# Substitutions in a minibinder against a bdelloid poly [ADP-ribose] polymerase

The surface we are looking at belongs to a poly [ADP-ribose] polymerase from Bdelloidea. It is largely hydrophobic, formed by two helical stretches and the strands beside them, and a 63-residue minibinder covered it with two helices of its own. All the structures and changes in binding here came from computation, and none was measured.

Here is the target: MSPLDYLYESINCQLEALNPDDIDSQFILRYIRASAPPNTKVEKILKISRANDDERFNERNVGNRYLLWHGTNICNLISILMRGLLVEPLCAKGTGKQFGRGIYTADEFGKSLAYCSGVKKNGNESCCMLLCEVALGNTHMVTDKTSSDYRAQLDTSKDQSRTAHGSSIPDPRYTIIRDSGVRMPLGEIIACKNAQHLTHVCTHNEYIIADSSQIVIRYIVQFVR

And here is the starting binder: MARYKNTPPEDLTDEEAMEVLKEFVDLARNGEDSDDGLEEDEKQFMKSLSLYLFEQIVEKRRR

Modelled complex:
């Protein structure tokens, strides 16, 4: 058995490189360009389908669905292909994020870049970014980033996600809805002036889920920065 | 994996690649995604290996 055959038997997913003329590619590129720095060079966009992800996701039947970015260290990529995105165990220490335990996603490519770490060579860095379908369902709005109201609440509450509202957002007039009902916030980034009664706890939106069945990886973007 | 941290993944022989792959897949299958306790050159090798393996998956493409 060759090393490549062994590798392919070890992963449990299908990958398809998208043609740049594909409508999905066009929407994803627009989503990237809305917030990505000018030095971002997209190399490939891949559509991914992991075995049984759709079944688990659809059985949960959690609504309020968005395509959202998730940045990661490239060393995690093969594990993610094999196992999907996982939430760390409750006993894990020192891994907590500003808004509690969970999988962190964003509606700005530029925000999720902070979580990326890739291969540095000749002044460039080759990275991957995940674009995931996330079912937010009933979401808890974080009103105080130092409060414990976000700590274990998702694990024991009726809320199915946590939302940290940023002081800047994608222009909601340009959010599109795909045939499946999933939303893509394609708008240019604007100041969030409509939220006079909301306390902004961060600059850019973050969306947190604590249940791996509420997220499915749909695309992988290979890029250089 | 430590034996080959200074060899670009594309330069490994099939025997060396199989040895590295078995160890890497075992780590990935167990859900270990932390580089805790790794030296800096080991961390860079893990990134390079992951990118290389991903590119090989993309080139071969499952149908």
């Amino acid at each position: 058995m060759s090393p490549l055959d062994y590798l392919y038997e070890s992963i449990n997913c299908q990958l398809e490189a998208l043609n740049p003329d594909d409508i999905d590619s066009q929407f994803i590129l627009r989503y990237i360009r809305a917030s990505a720095p000018p030095n971002t060079k997209v190399e490939k966009i891949l559509k991914i389908s992991r075995a049984n992800d759709d079944e688990r996701f659809n059985e949960r039947n959690v609504g309020n669905r968005y395509l959202l970015w998730h940045g990661t260290n490239i060393c995690n990529l093969i594990s993610i292909l094999m196992r999907g995105l996982l939430v760390e165990p409750l006993c894990a220490k020192g891994t907590g994020k500003q808004f509690g335990r969970g999988i962190y996603t964003a509606d700005e490519f530029g925000k999720s870049l902070a979580y990326c770490s890739g291969v540095k060579k000749n002044g460039n860095e080759s990275c991957c970014m995940l674009l995931c379908e996330v079912a937010l369902g009933n979401t808890h709005m974080v009103t105080d980033k130092t409060s414990s109201d976000y700590r274990a609440q998702l694990d024991t509450s009726k809320d199915q996600s946590r939302t940290a509202h940023g002081s800047s957002i994608p222009d909601p007039r340009y959010t599109i809805i795909r045939d499946s009902g999933v939303r893509m916030p394609l708008g240019e980034i604007i100041a969030c002036k409509n939220a006079q009664h909301l306390t902004h706890v961060c600059t850019h939106n973050e969306y947190i889920i604590a249940d791996s069945s509420q997220i499915v990886i749909r695309y992988i973007v290979q890029f250089v920065r | 994996m430590a034996r080959y941290k200074n060899t670009p993944p594309e330069d490994l022989t099939d025997e060396e690649a199989m040895e590295v792959l078995k160890e890497f897949v075992d780590l990935a299958r167990n859900g270990e995604d932390s580089d805790d306790g790794l030296e800096e050159d080991e961390k860079q090798f893990m990134k390079s290996l992951s990118l290389y393996l991903f590119e090989q998956i993309v080139e071969k493409r499952r149908r």

At the outset, the binder's first helix ran from the target's P3 and Y6 across to I78, S79 and M82. Its second helix set F54 among the target's L46, L77, L81, I220 and Q222. We will compare each variant with the current lead, the best design up to that point, beginning with this one.

1. S50Y together with F54W was predicted to weaken binding. The binder's S50 had hydrogen-bonded to the backbone of target C75; tyrosine gave up that bond and lay against C75 and I78. Tryptophan at 54 reached the target's L15 but left Q222. Either larger ring may have been a poor fit, and neither was kept.

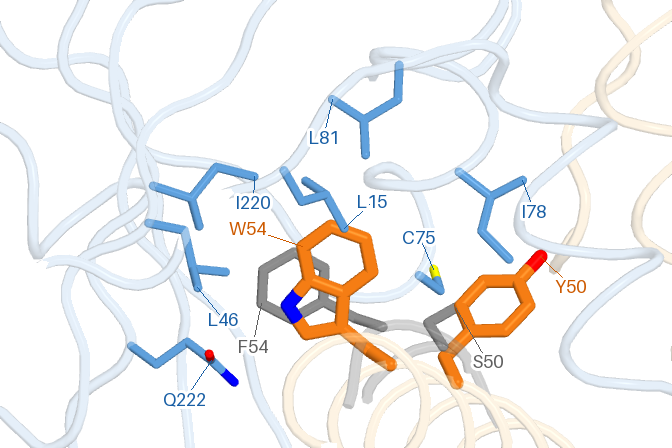
S50Y and F54W near target L15, L46, C75, I78 and Q222, with old side chains in gray, new ones in orange and target residues in blue. Here and below, any dashes link polar atoms that lie close in one sampled model; the text follows the consensus of the predictions, so the two can differ.

2. With F24W and G31N, the ranking hardly moved. Tryptophan preserved the phenylalanine's contact with target I78 and added a hydrogen bond to S79, while binder position 31 stayed at the fringe. The binder's S50 lost its bond to target C75, which may have offset the gain. The starting design remained the current lead.

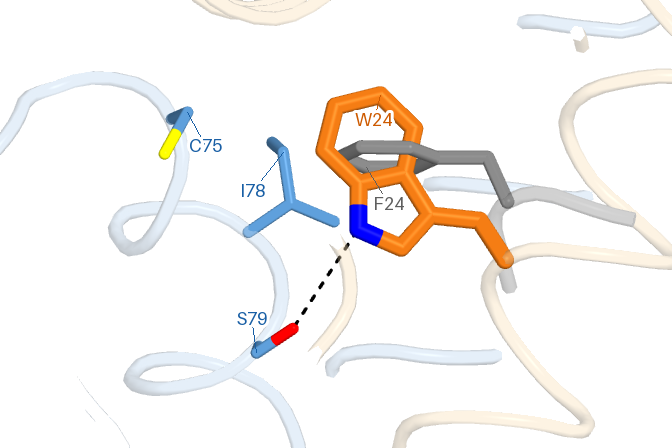
F24W beside the target's C75, I78 and S79.

3. V58D, on its own, left predicted affinity about where it was. Valine had rested on the target's L46, whereas aspartate formed a salt bridge with K44. Exchanging a hydrophobic contact for a charge pair seems to have been an even trade, and it was not carried forward.

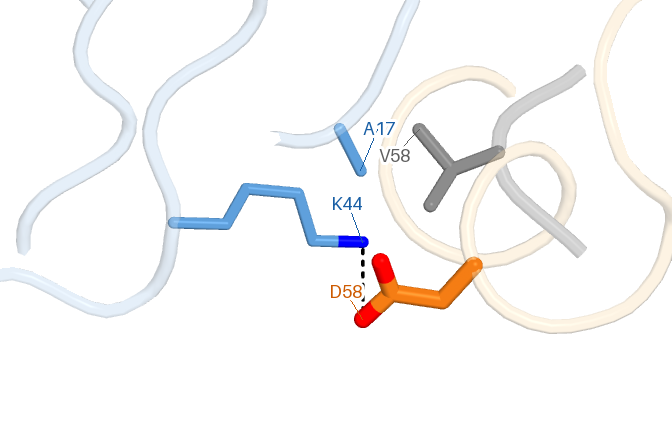
V58D with target A17 and K44, the old binder superimposed on the new pose.

4. K47R also ranked level with the current lead and was set aside. Lysine had hydrogen-bonded to the target's S117; arginine bonded to N73 instead, keeping the contact with I74 and adding G118. The binder's loop gained hydrogen bonds while its S50 lost one, so the polar contacts were rearranged without evident benefit.

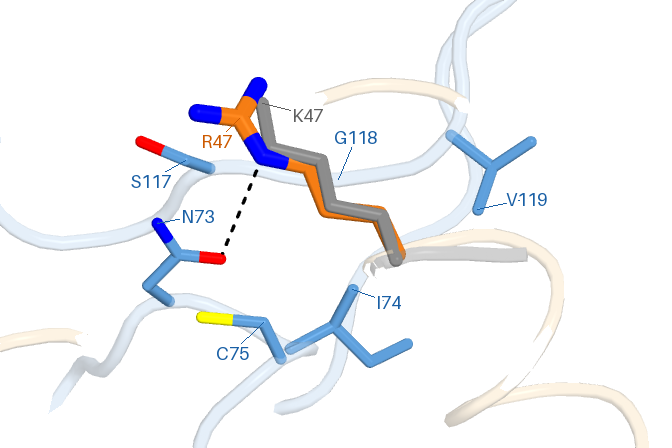
K47R among target N73, I74, S117 and G118.

5. The A28I variant was predicted to bind far more tightly. Alanine had touched only the target's S79. Isoleucine spread across I78, S79, M82 and R83, and its backbone hydrogen-bonded to R83. Here the credit belongs to one substitution, probably because the branched hydrophobic side chain filled space that a methyl group had left open. This became the current lead.

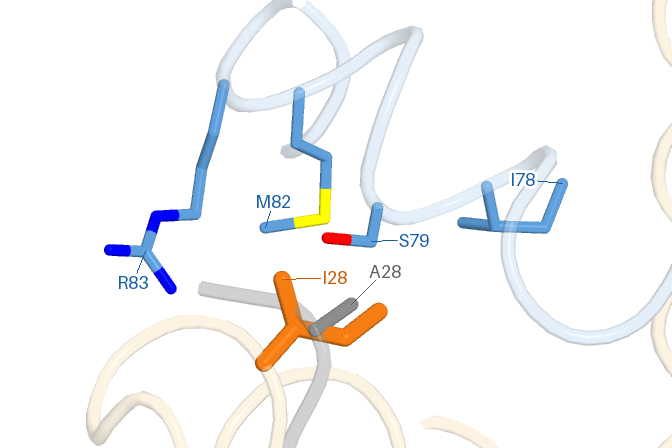
A28I against the target's I78, S79, M82 and R83.

6. On that background, F24S plus D36T ranked far lower. Serine could not maintain the ring's contact with target I78, and threonine lost the aspartate's glancing approach to K93. The binder's S50 and L53 also came away from target C75 and I78, respectively. Uncovering the hydrophobic I78 is the likelier cause, although the two substitutions were not separated.

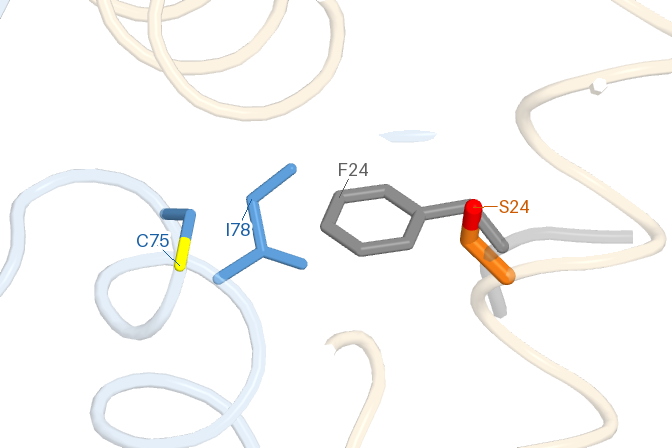
F24S near target C75 and I78.

7. Pairing F24W with L51P was predicted to destabilize the complex. Tryptophan still covered the target's I78 and now reached L7, and proline kept the leucine's partners, I74 and V119. However, the binder's I28 lost its hold on target I78 and its bond to R83. Proline lacks the amide hydrogen that a helix uses, so I would suspect it first, especially as F24W was tolerated in variant 2.

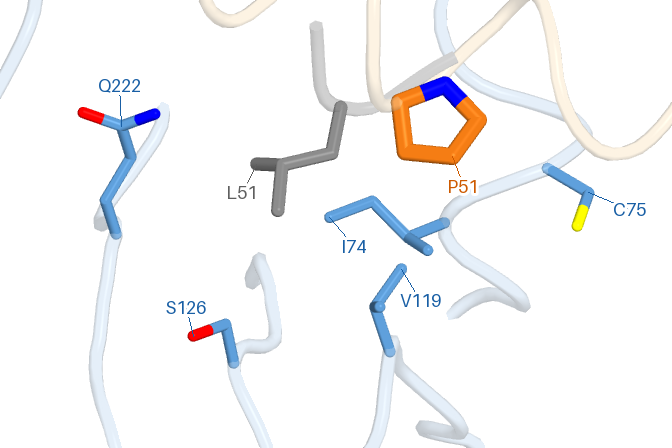
L51P with the target's I74, C75 and V119.

8. S50W and Q56I together were expected to reduce affinity sharply. Tryptophan abandoned the serine's bond to target C75, bonded to Q222 and lay among L46, L77, L81 and I220, the patch already used by the binder's F54. Isoleucine at 56 made firmer contact with target L4. The added contacts did not pay, perhaps because two large rings were competing for one site.

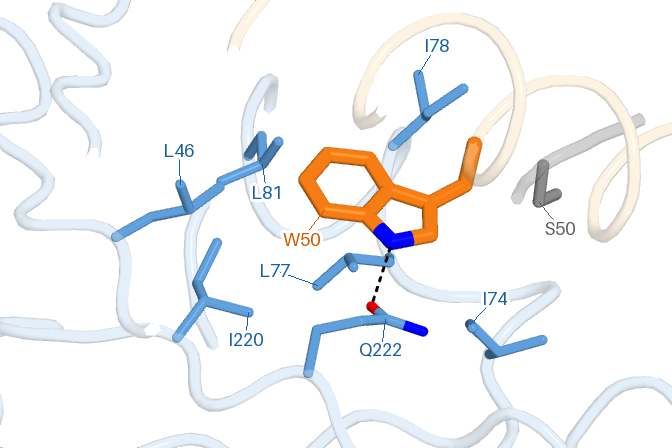
S50W amid target L46, L77, L81, I220 and Q222.

9. The variant carrying K22I and I28L ranked lower. The binder's K22 had lain against target Y6, and isoleucine found no lasting partner there. Leucine at 28 held on to target S79 alone, letting go of I78, M82 and R83. Leucine and isoleucine are the same size, so shape may matter here, though the loss around Y6 could also explain the result.

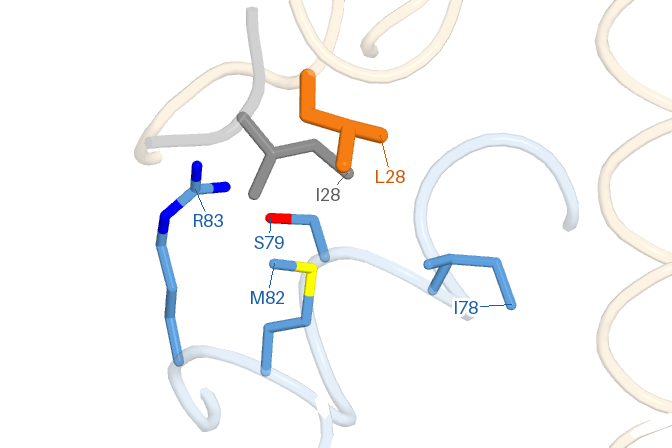
I28L facing the target's I78, S79, M82 and R83.

10. For R29W with S50I, the prediction was much weaker binding. Tryptophan settled on target M82 and R83, where arginine had only skimmed the surface. Isoleucine at 50 touched target C75 and I78 but had no hydroxyl for the backbone bond. Once again a bulkier residue at 50 accompanied a decline, which suggests that this spot suits a small polar side chain.

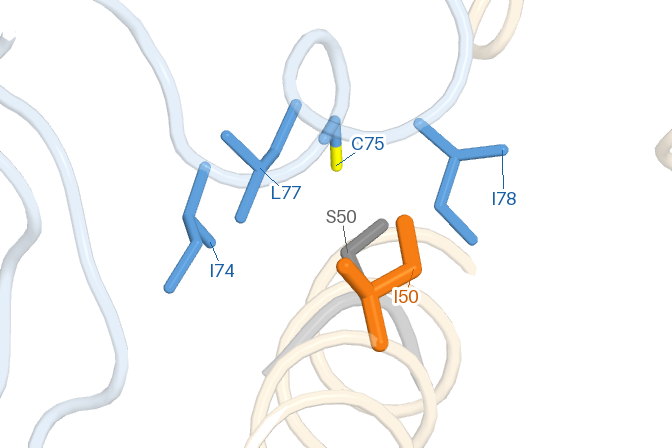
S50I next to target I74, C75, L77 and I78.

11. Combining K47R with R62V made no appreciable difference to predicted binding. Arginine at 47 touched the target's N73, I74 and G118 without the lysine's bond to S117. Valine at 62 removed a positive charge near target K44 and met L15, E16 and A17. That looks helpful, but packing lost by the binder's L53, F54 and I57 may have cancelled it. The current lead still carried only A28I.

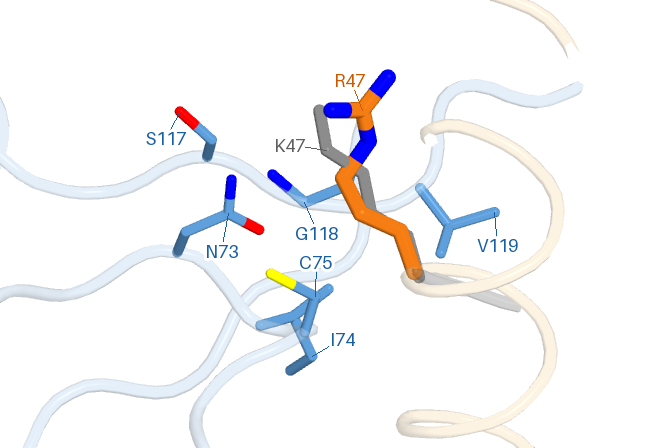
K47R alongside the target's N73, I74, S117 and G118.

12. D14F and K22L were predicted to destabilize the complex severely. Phenylalanine touched target P3, as aspartate had, but leucine lost the lysine's contact with Y6. The binder shifted, and its A17, M18 and L21 all left target P3. Making these two positions more hydrophobic apparently unseated the first helix.

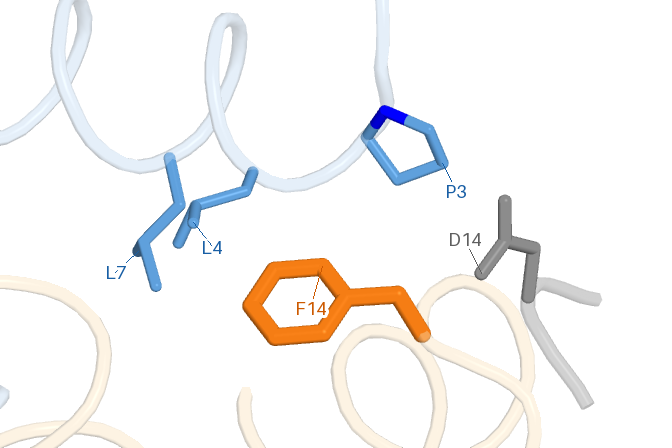
D14F near target P3, L4 and L7, with the old binder overlaid on the new pose.

13. V25Y, made alongside S48V, ranked far lower than the current lead. Valine at 25 had bridged the target's Y6, S10 and M82; tyrosine lay on I78, S79 and M82 instead. The new valine at 48 drew closer to target V119. The binder moved and shed contacts with target P3 and Y6, plausibly because the ring was too large for the valine's place.

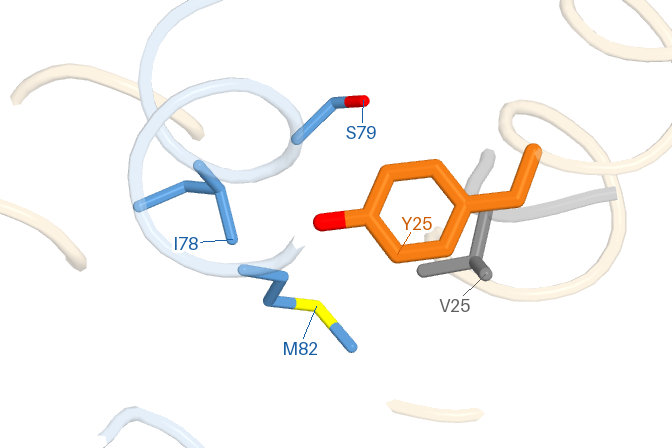
V25Y with target I78, S79 and M82, the old binder placed over the new pose.

14. With L53K and K60S, the binder was predicted to bind more weakly. Lysine at 53 kept the leucine's contact with target L7 but lost I78, and brought a charge into hydrophobic surroundings. Serine at 60 gave up a salt bridge to target D5 and packing against Y8, and only grazed L4. Either change could account for the drop.

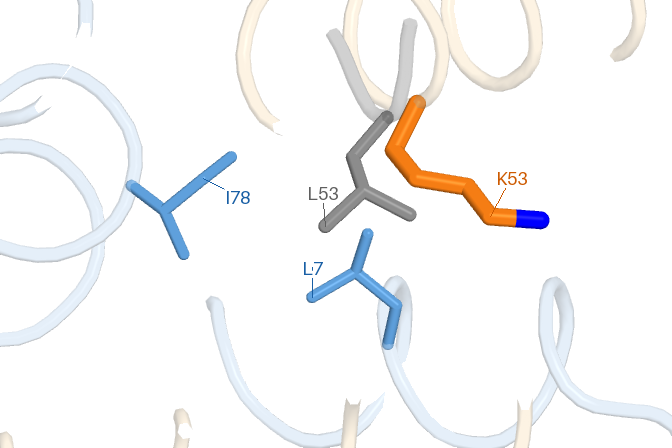
L53K beside the target's L7 and I78.

15. L21F plus I28L was expected to reduce affinity. Phenylalanine stayed on the target's P3 and L7 but lost Y6. This time leucine at 28 retained most of the isoleucine's contacts, including the backbone bond to target R83. Between the two substitutions, the binder's F24 and V25 left target I78 and M82, respectively, hinting that the helix sat less snugly.

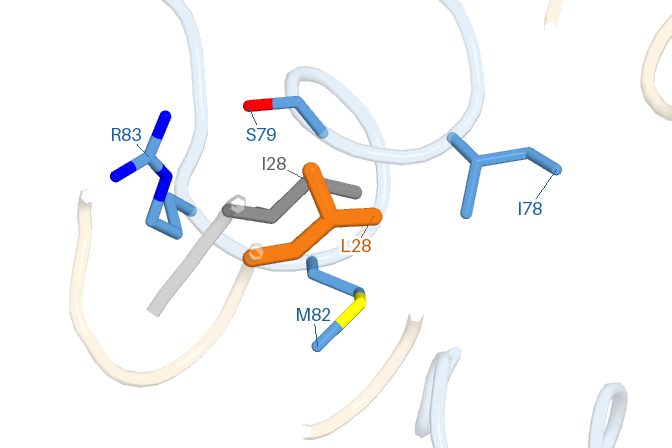
I28L shown with target I78, S79, M82 and R83.

16. I28M and Q56Y gave a variant that ranked lower. Methionine covered the target's I78, S79 and M82 but no longer engaged R83. Tyrosine, replacing a glutamine that had scarcely met the target, lay against L4, D5 and Y8 and hydrogen-bonded to D5. Those gains may have been outweighed by the change at 28 and by hydrogen bonds lost from the binder's K47 and S50.

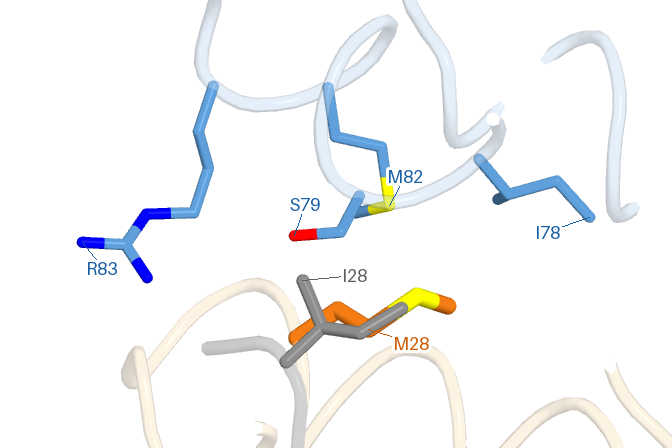
I28M against target I78, S79, M82 and R83.

17. M18Y with R29G was predicted to weaken binding greatly. Methionine had spanned the target's S2, P3 and Y6, while tyrosine reached only P3, and the binder's L21 and K22 also parted from Y6. Glycine gained a backbone bond to target R83, but it generally makes helices less stable. Both the uncovered Y6 and a looser helix may have contributed.

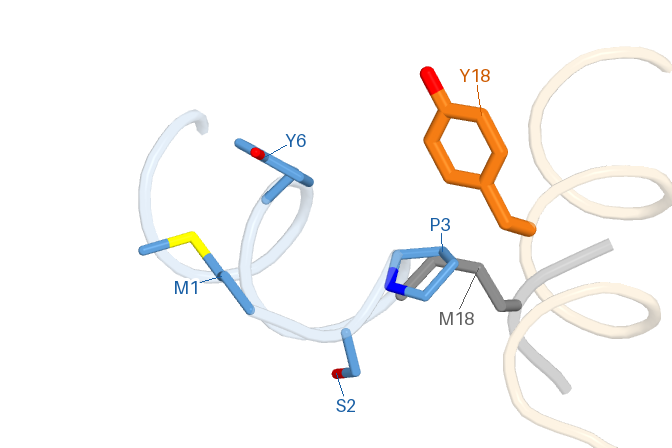
M18Y by the target's M1, S2, P3 and Y6.

18. A17L together with L21I was predicted to strengthen binding. The partners stayed the same: target P3 for position 17, and P3, Y6 and L7 for position 21. The contacts alone therefore do not explain the gain. A closer hydrophobic fit around P3 is possible, but neither substitution was tried separately. Both were carried into the current lead.

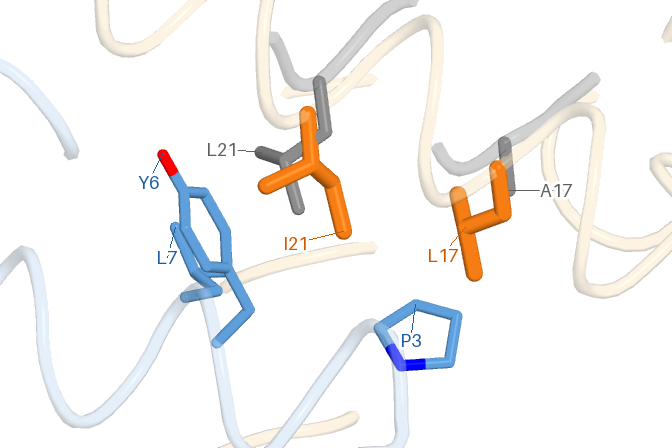
A17L and L21I with target P3, Y6 and L7.

That brings us to the best design overall, which combined A17L, L21I and A28I. It ranked far higher than the start, and its interface was modelled with confidence.

Here is its sequence: MARYKNTPPEDLTDEELMEVIKEFVDLIRNGEDSDDGLEEDEKQFMKSLSLYLFEQIVEKRRR

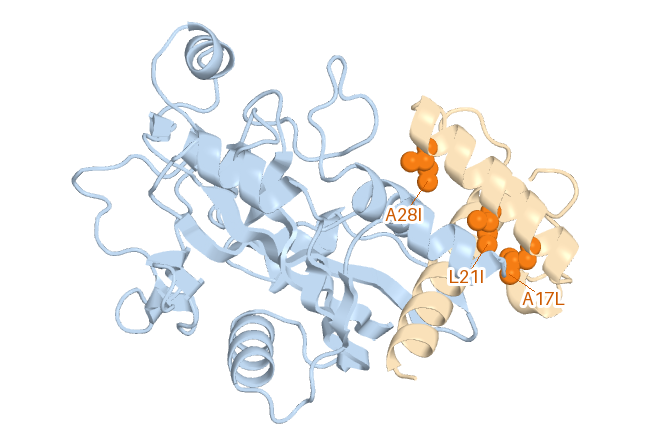
The whole final complex, with the target in pale blue, the binder in pale orange and the side chains from A17L, L21I and A28I as orange spheres.

So what does this target want from a binder? The predictions favor hydrophobic side chains of the appropriate size and shape along the first helix. The clearest case is isoleucine at binder position 28, covering the target's I78, S79, M82 and R83. Leucine at 17 and isoleucine at 21 were favored as a pair, joining the binder's M18, K22 and V25 over target P3, Y6 and L7. An aromatic ring at binder position 24 kept target I78 covered.

On the second helix, the predictions favor keeping a small serine at 50 to bond with the backbone of target C75, phenylalanine at 54 in the hydrophobic patch, leucines at 51 and 53, and lysine at 60 opposite target D5. Binder positions 47, 58 and 62 tolerated the substitutions tried without gaining from them.

The things to avoid are less certain, because they came from paired substitutions. The predictions argue against bulk at 50, new aromatic rings at 14, 18, 21 or 25, leucine or methionine in place of I28, and proline or glycine within the helices. Above all, they favor filling open space while leaving the neighboring contacts in place.